How does a small protein hold on to the exposed edge of a β-strand? The backbone there offers hydrogen bonds that water can also supply, and the side chains around it are a mixture of greasy, polar and charged. That is the problem posed by our target, a pyridine nucleotide-disulphide oxidoreductase dimerisation domain-containing protein from Bacillales.

Here is the target sequence: MNDKTAKKLGIEIKSVYLEQETALFSPETIVMFKLVYDPTTLEILGGQIMSKVDLTATINTVSLAIQTRCTLEQLAYADFFFQPELNTPWNVINTAGLKALLQEKLM

And here is the starting design, a 65-residue minibinder: MRRRFRFAYKAYRVRTKAELRRRLRELAELAPSEPFEEFFEAAERMPDEDVYITLAFAVSRRRPR

Modelled complex:
């Protein structure tokens, strides 16, 4: 019923999904991430993460983005810490924001 | 002033593919407007044993009505 309720109300949401290496120097471990947003306001509505490495703290970043009404552009260009043993030069959140902007034809 | 959003999230450590599928179904019920098809497809590519996966999500619980 919940999915049917959302469709009945005409709720507009969109998402992008990506798979990315968790760290530059450990390419065999993949993070799977989905970013959910409002295509009208471009505001972040949610995120989902799955990985063999514990990246659940990434969802705290998404939670903060929701609470502060961050937009796709803000996530796409946010400046995050980079350490090649721990992550990649582009955080999965940056990549998701860029992919969503492309999906909306805003880049 | 915007309405306060409500959040629902779960995080799991799973050890088997069967447990991963079960947890993905549970998460899909908590976020009913946002299906988890890509994660189910990714789970099919994983080995059947010794799978240690951490799952988490955050979603606005505000319902536009």
């Amino acid at each position: 019923m919940n999915d049917k309720t959302a469709k009945k109300l005409g709720i507009e949401i969109k998402s992008v999904y990506l798979e990315q290496e968790t760290a530059l120097f450990s390419p065999e471990t993949i993070v799977m991430f989905k970013l959910v947003y409002d295509p009208t306001t471009l505001e972040i509505l949610g995120g989902q993460i799955m990985s063999k490495v514990d990246l659940t703290a990434t969802i705290n970043t998404v939670s903060l983005a929701i609470q502060t009404r961050c937009t796709l552009e803000q996530l796409a260009y946010a400046d995050f810490f980079f350490q090649p043993e721990l992550n990649t030069p582009w955080n999965v959140i940056n990549t998701a924001g860029l992919k969503a902007l492309l999906q909306e034809k805003l880049m | 002033m915007r309405r306060r959003f409500r959040f629902a999230y779960k995080a799991y450590r799973v050890r088997t593919k069967a447990e991963l599928r079960r947890r993905l179904r549970e998460l899909a019920e908590l976020a009913p407007s946002e299906p988890f098809e890509e994660f189910f497809e990714a789970a099919e590519r994983m080995p059947d044993e010794d799978v240690y996966i951490t799952l988490a999500f955050a979603v606005s619980r505000r319902r536009p009505r």

Every structure here is predicted, and every binding outcome is inferred from those models, with nothing measured. The binder lays its second strand along the target's edge, flanked by its first strand, helices and loops. Each trial mutates the working design, meaning the best binder so far, and is compared with it.

We begin with L55F and S60P, both in the second strand. Leu55 rests on the target's Met50, and Ser60 makes a backbone hydrogen bond with its Leu45. With these mutations, the binder may well bind far more avidly, the prediction says, and both are kept. Phe55 now meets the target's Gln48, and Pro60 its Ile11. The strand slides by two residues, so that the binder's Tyr52 replaces Thr54 opposite the target's Ser51. Proline has no amide hydrogen to donate and may disfavor the old pairing, though neither mutation is tested alone.

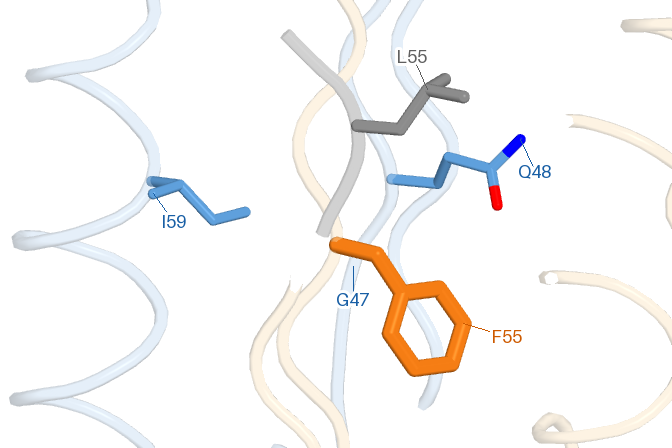
L55F near target Gly47, Gln48 and Ile59, with the old binder laid onto the new pose, the old side chain gray, the new one orange and target residues blue. In every panel, a dashed line is a polar contact in that particular model; some don't hold up in repeat predictions, and the text doesn't count them.

Next come E38W and Y52H. Glu38, in the second helix, touches the target's Tyr17 and forms a salt bridge with Lys34, while Tyr52 covers target residues Lys52, Val53, Asp54 and Thr56. The likely effect is that predicted binding gets much weaker. Trp38 touches Lys34 without pairing with its charge, and His52 loses Lys52 and Thr56. Either loss could matter.

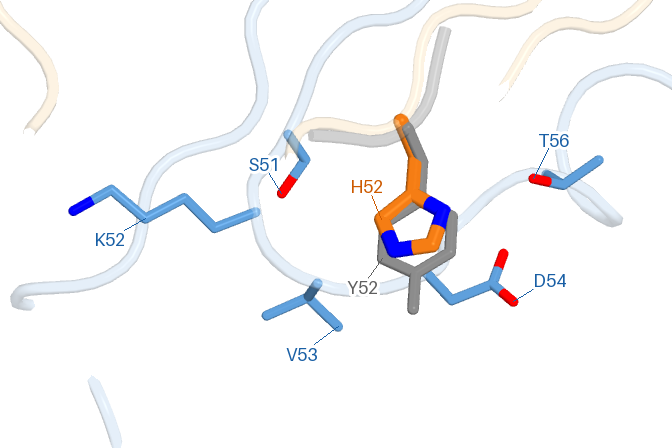
Y52H beside target Ser51, Lys52, Val53, Asp54 and Thr56.

Now take R45E and T54V. Arg45, in the second helix, pairs with the target's Glu19, and Thr54 lies against its helical Thr56 and Ile59. The computed outcome: a greatly destabilized complex. Glu45 has no lasting partner, while Val54 keeps threonine's contacts and adds packing on target Ile49. The reversed charge, the missing hydroxyl or both may be responsible.

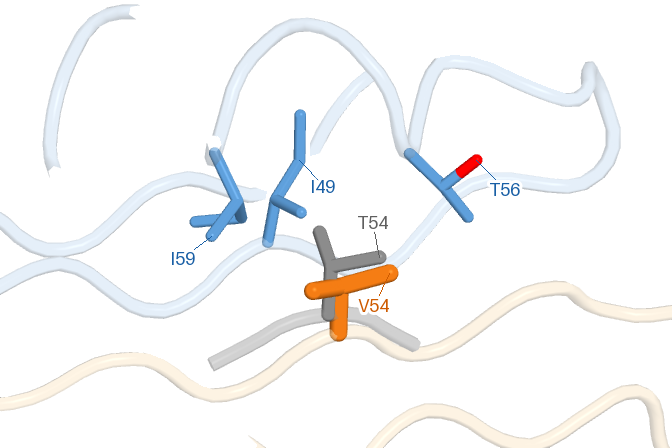
T54V among target Ile49, Thr56 and Ile59.

F7L changes the first strand, where Phe7 leans on the target's helical Ile66 and Gln67. This variant, assessed against the target, shows a predicted gain in affinity and becomes the working design. Leu7 touches the same residues, so the contacts offer little explanation; perhaps a smaller aliphatic group fits the helix more comfortably.

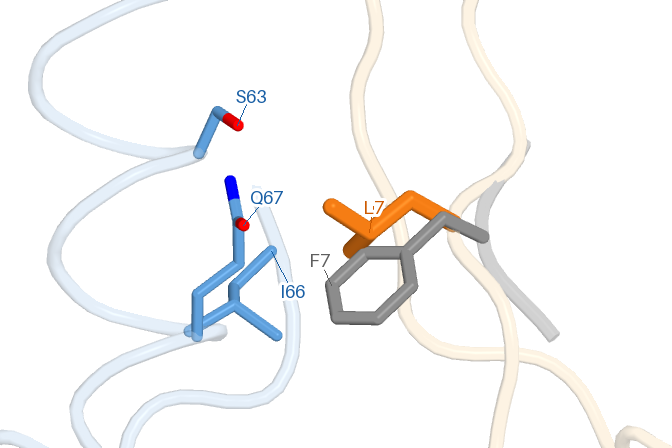
F7L facing target Ser63, Ile66 and Gln67.

Y52M and P60A alter both ends of the second strand. Tyr52 covers the target's loop around Val53, and Pro60 now touches its Leu9. Think of this pair as a large downgrade to modelled binding. Met52 only grazes the target, the pose moves, and Ala60 takes up the backbone bond to target Leu45 that serine once made. Losing the ring and freeing that amide may both undermine the newer alignment.

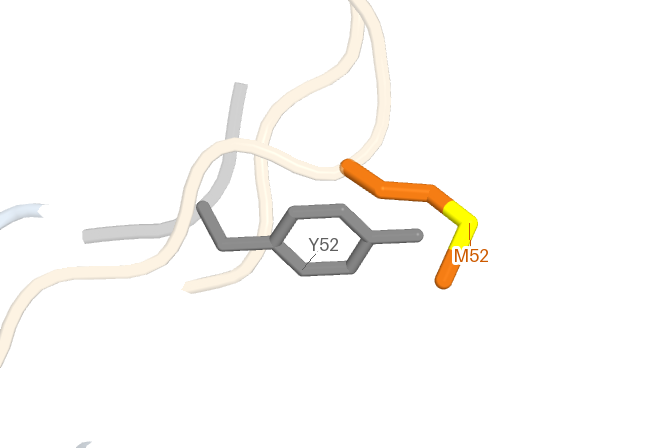
Y52M, with the old binder laid onto the new pose and no target residue near enough to draw.

Consider A42L with Y52K. Ala42, in the second helix, contacts the target's Met32, and Tyr52 again starts on the target's loop. With these mutations, the binder is expected to bind far less avidly. In a shifted pose, Leu42 also reaches target Met50, and Lys52 of the binder forms a salt bridge with target Asp54 but gives up tyrosine's other packing. A charge pair may be a poor substitute for a broad ring, although the bulkier leucine could share the blame.

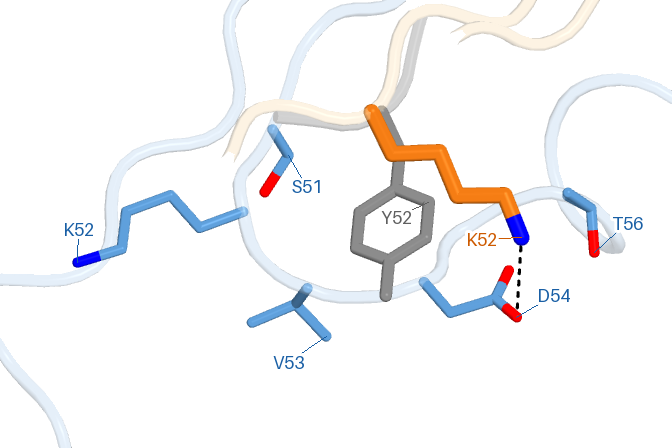
Y52K beside target Ser51, Lys52, Val53, Asp54 and Thr56.

Y52W alone swaps the ring that spans target Lys52 through Asp54, and Thr56, for a larger one. The likely effect, by computation, is much weaker binding. Trp52 retains everything except the packing on the target's Lys52. Every replacement for tyrosine has lost that packing, which suggests its particular shape suits this loop.

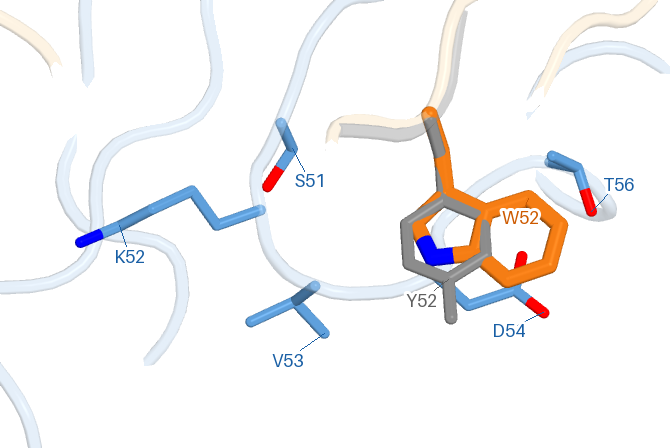
Y52W with target Ser51, Lys52, Val53, Asp54 and Thr56.

T54K replaces the threonine that pairs with the backbone of target Ile49 and touches Thr56 and Ile59. The predicted outcome: it strongly destabilizes the complex. Lys54 keeps those contacts, but the binder's Tyr52 loses target Thr56. A long, charged chain probably sits poorly between strand and helix.

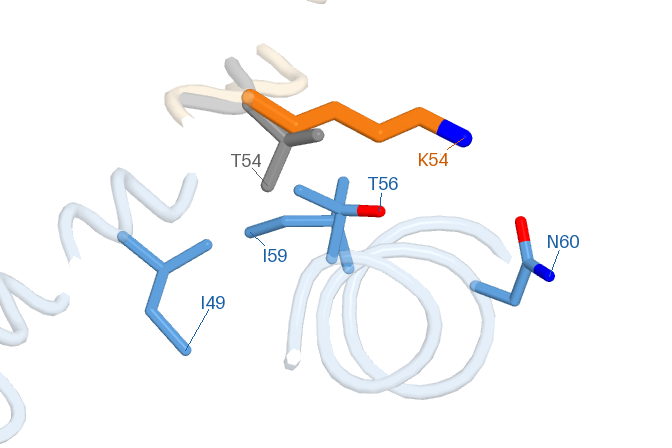
T54K near target Ile49, Thr56, Ile59 and Asn60.

We turn to A8I and S33G. Ala8, in the first strand, has no stable target contact, and Ser33, in a loop, just brushes the target's Lys8, Ile13 and Val36. This variant gives a computed gain in affinity, and both mutations join the working design. Ile8 still has no partner, and Gly33 only skims the surface, so contacts don't explain the result. Isoleucine may favor the strand, or glycine may ease the loop's turn.

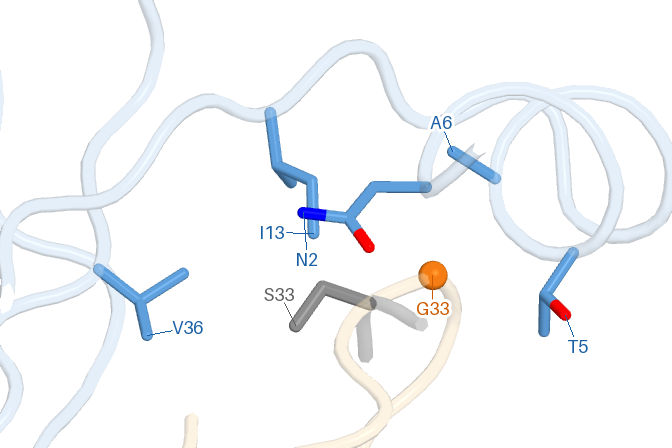
S33G near target Thr5, Ala6, Ile13 and Val36.

What about F36A and V51P? Phe36, in that same loop, lies across target Lys34, Val36 and Gln48, and Val51, in the second strand, touches target Met50. Think of them as a major downgrade to predicted binding. Ala36 hardly reaches Gln48. Pro51 keeps Met50, but the binder's Met46 and Pro47 let go of target Lys52. Lost aromatic surface and a constrained backbone are both plausible causes.

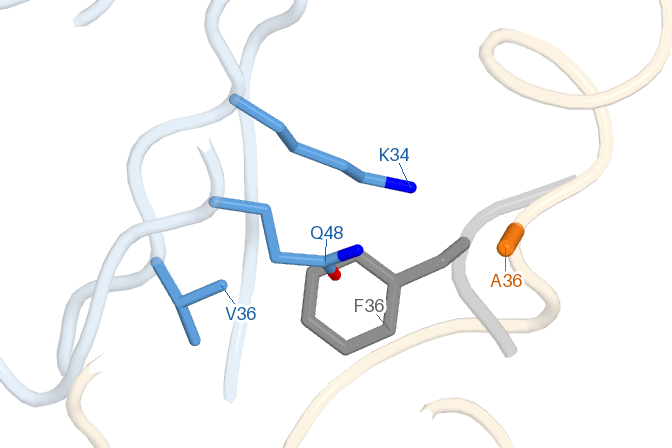
F36A beside target Lys34, Val36 and Gln48.

I53Y and F57H share one face of the second strand, where Ile53 contacts the target's Gln48 and Met50, and Phe57 its Val36 and Gly46. With this pair, the modelled binder may well bind much less avidly. Tyr53 adds a hydrogen bond to Gln48 and His57 reaches target Leu45, yet the binder's Glu34 and Phe36 both lose target Lys34. Polar rings may be costly to bury here.

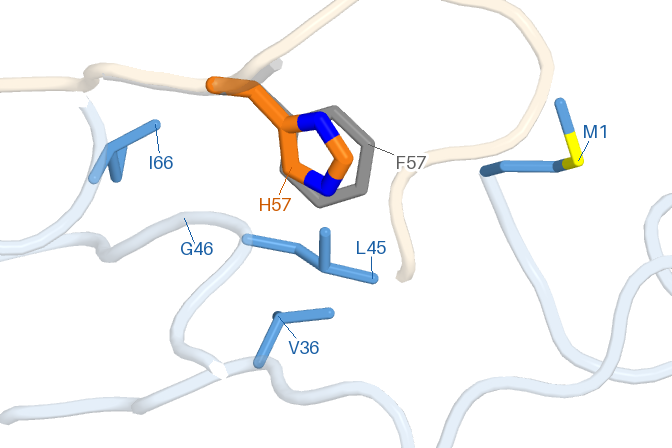
F57H among target Val36, Leu45 and Gly46.

T54S removes a methyl group from the threonine beside target Thr56 and Ile59. The likely effect is that predicted binding gets neither stronger nor weaker, so threonine stays. Ser54 preserves the contacts and adds a hydrogen bond to the backbone of Thr56. Alongside valine and lysine, this suggests a preference for a small side chain with a hydroxyl.

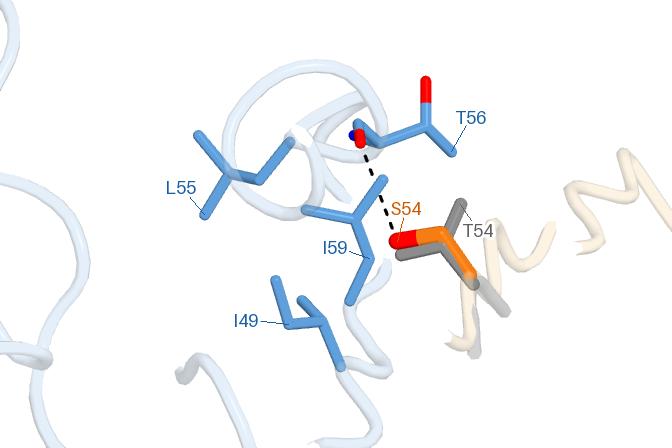
T54S with target Ile49, Leu55, Thr56 and Ile59.

A56L enlarges the strand residue that pairs with target Gly47 and touches Ile59. The modelled outcome: a much less stable complex. Leu56 extends to the target's Val62, Ser63 and Ile66, but the binder's Phe5 loses Ile66, and packing on target Lys34 thins. The extra bulk seems to displace other parts of the interface.

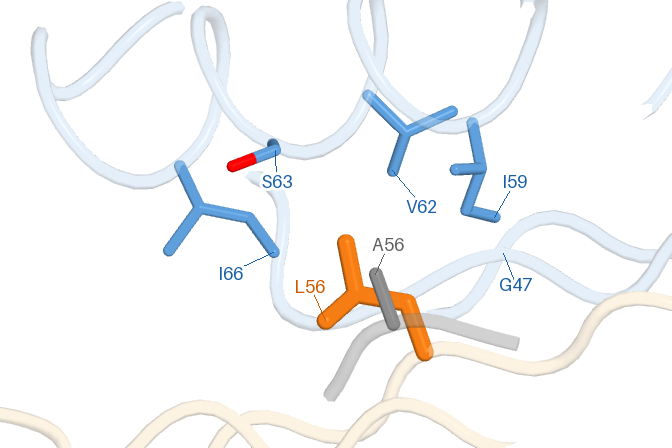
A56L facing target Gly47, Ile59, Val62, Ser63 and Ile66.

Now come L20Y and E34H. Leu20, in the first helix, touches target Met50, while the loop residue Glu34 hydrogen-bonds to target Ser15 and pairs with Lys34. Against the target, this variant shows a large predicted loss in affinity. Tyr20 still meets Met50, but His34 trades those polar partners for target Ile13, Val36 and Leu45. The lost salt bridge is a reasonable suspect, though tyrosine's bulk may contribute.

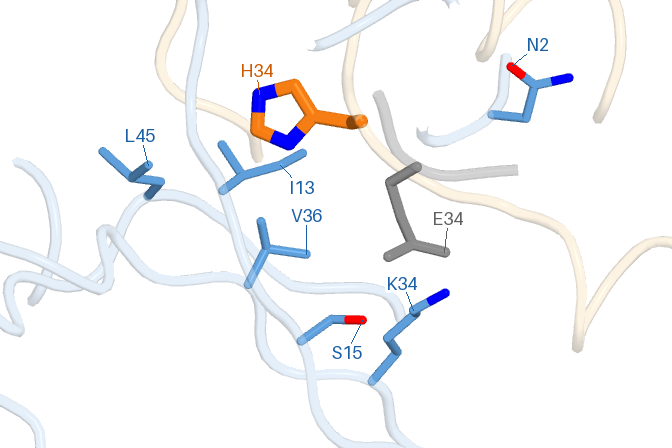
E34H near target Ile13, Ser15, Lys34, Val36 and Leu45.

G33H and A42G change two lightly engaged residues, Gly33 near the target's Ile13 and Ala42 near its Met32. Think of the pair as a downgrade to computed binding. His33 gains a backbone bond to target Asp3 and packing against Ile13 and Val36, while Gly42 stays marginal. The contacts don't account for the decline; glycine may loosen the helix, or histidine may strain the loop.

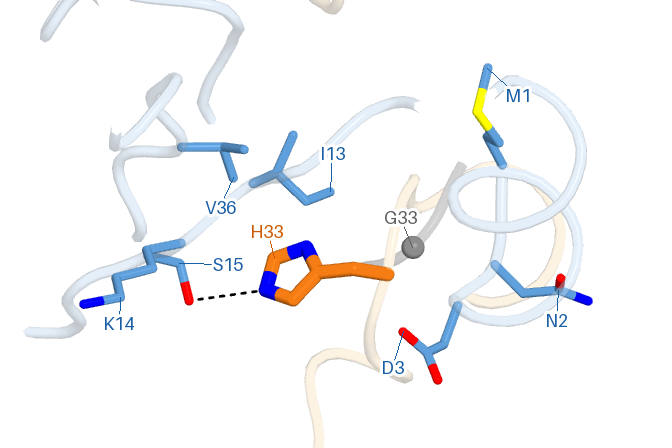
G33H beside target Asp3, Ile13 and Val36.

F39Q alters the second helix, where Phe39 spreads over target Tyr17, Met32, Phe33, Lys34, Gln48 and Met50. With F39Q, the binder is predicted to bind less avidly. Gln39 hydrogen-bonds to Gln48 but leaves Phe33 and both methionines. This patch apparently prefers a broad nonpolar surface.

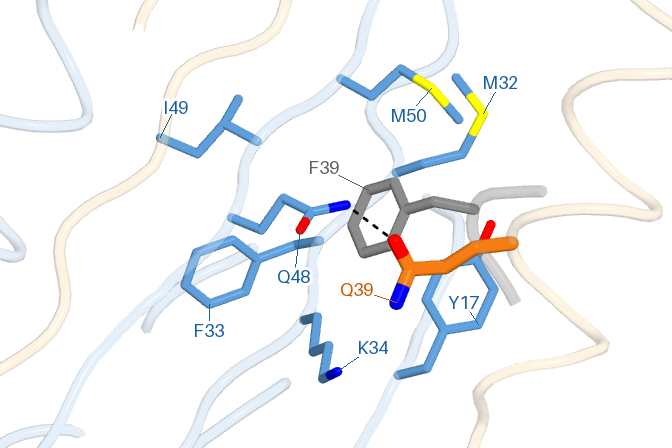
F39Q over target Tyr17, Met32, Lys34, Gln48 and Met50.

A56R returns to the alanine beside target Gly47 and Ile59. The likely effect is that modelled binding gets far weaker. Arg56 hydrogen-bonds to the target's Ser63, while the binder's Tyr9 loses its own bond to that serine. As with leucine, a larger residue appears to gain contacts at a neighbor's expense.

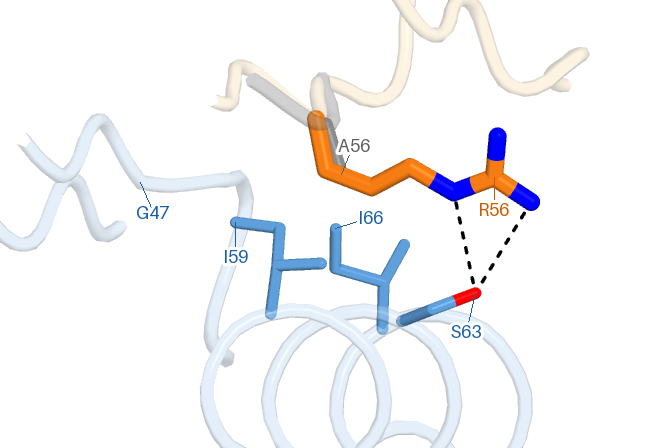
A56R near target Gly47, Ile59, Ser63 and Ile66.

Take F39Y with E49Q. Phe39 covers the target's patch around Met32 and Met50, and Glu49, in a loop, forms a salt bridge with target Lys52. The predicted outcome: the pair destabilizes the complex. Tyr39 keeps most of the packing and bonds to the target backbone at Lys34 and Gln48, but the binder's Glu34 loses its salt bridge, and Gln49 merely touches Lys52. The new hydrogen bonds may not repay the lost charge pairs.

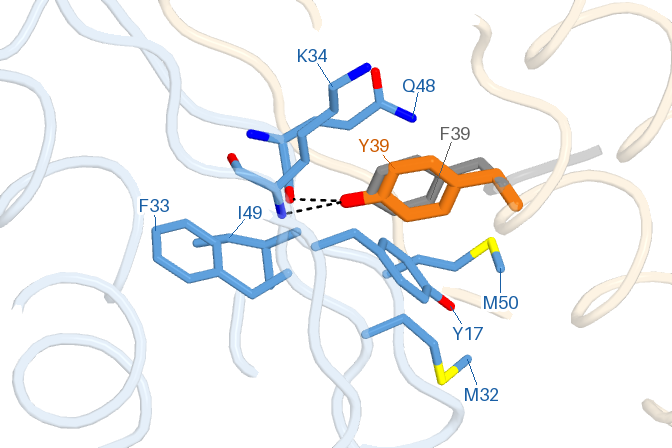
F39Y over target Tyr17, Met32, Lys34, Gln48 and Met50.

Y9M and R45Y replace the first-strand tyrosine bonded to target Ser63 and the arginine paired with target Glu19. This variant shows essentially no change in predicted affinity, and is not adopted. Met9 lies against the target's Ile59 and Ser63, and Tyr45 finds no consistent partner. Both polar links may be dispensable, unless the new packing offsets their loss.

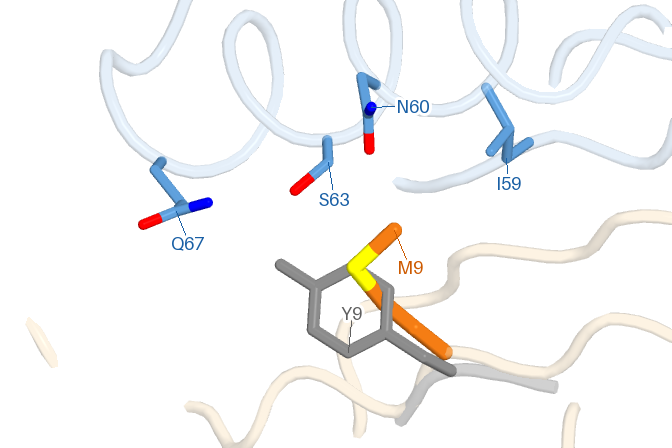
Y9M facing target Ile59, Asn60, Ser63 and Gln67.

The best design overall carries F7L, A8I, S33G, L55F and S60P. It is predicted to bind far better than the start, with a confidently modelled interface.

Its sequence is: MRRRFRLIYKAYRVRTKAELRRRLRELAELAPGEPFEEFFEAAERMPDEDVYITFAFAVPRRRPR

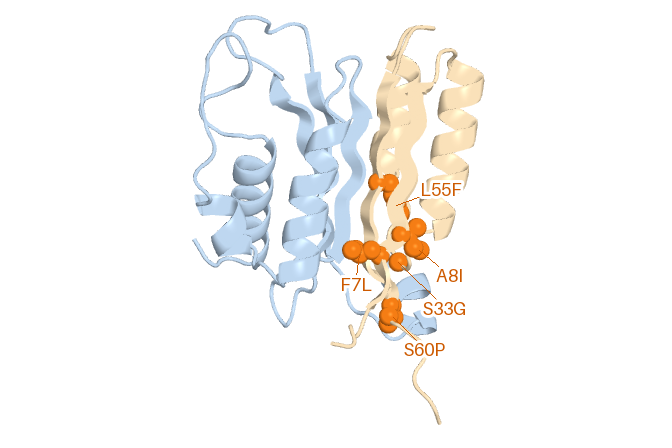
The whole final complex, with the target pale blue, the binder pale orange and the side chains that differ from the start as orange spheres.

So what does this target want? The predictions favor a paired strand in which binder positions 52, 54, 56 and 58 meet the backbone of target Ser51, Ile49, Gly47 and Leu45, an alignment that arrives with Phe55 and Pro60 together. Along that strand they favor tyrosine at 52, threonine or serine at 54, and a residue as small as alanine at 56.

Around the strand, they favor leucine at binder position 7 against the target's helix, and nonpolar cover for its sheet from the binder's Phe39 and probably Phe36, Ile53 and Phe57. Glutamates at binder positions 34, 38 and 49 appear to suit the target's Lys34 and Lys52, though that evidence comes from paired mutations. The models advise against long side chains at 54 and 56, polar replacements over the sheet, and any new contact that comes at the price of a well-placed neighbor.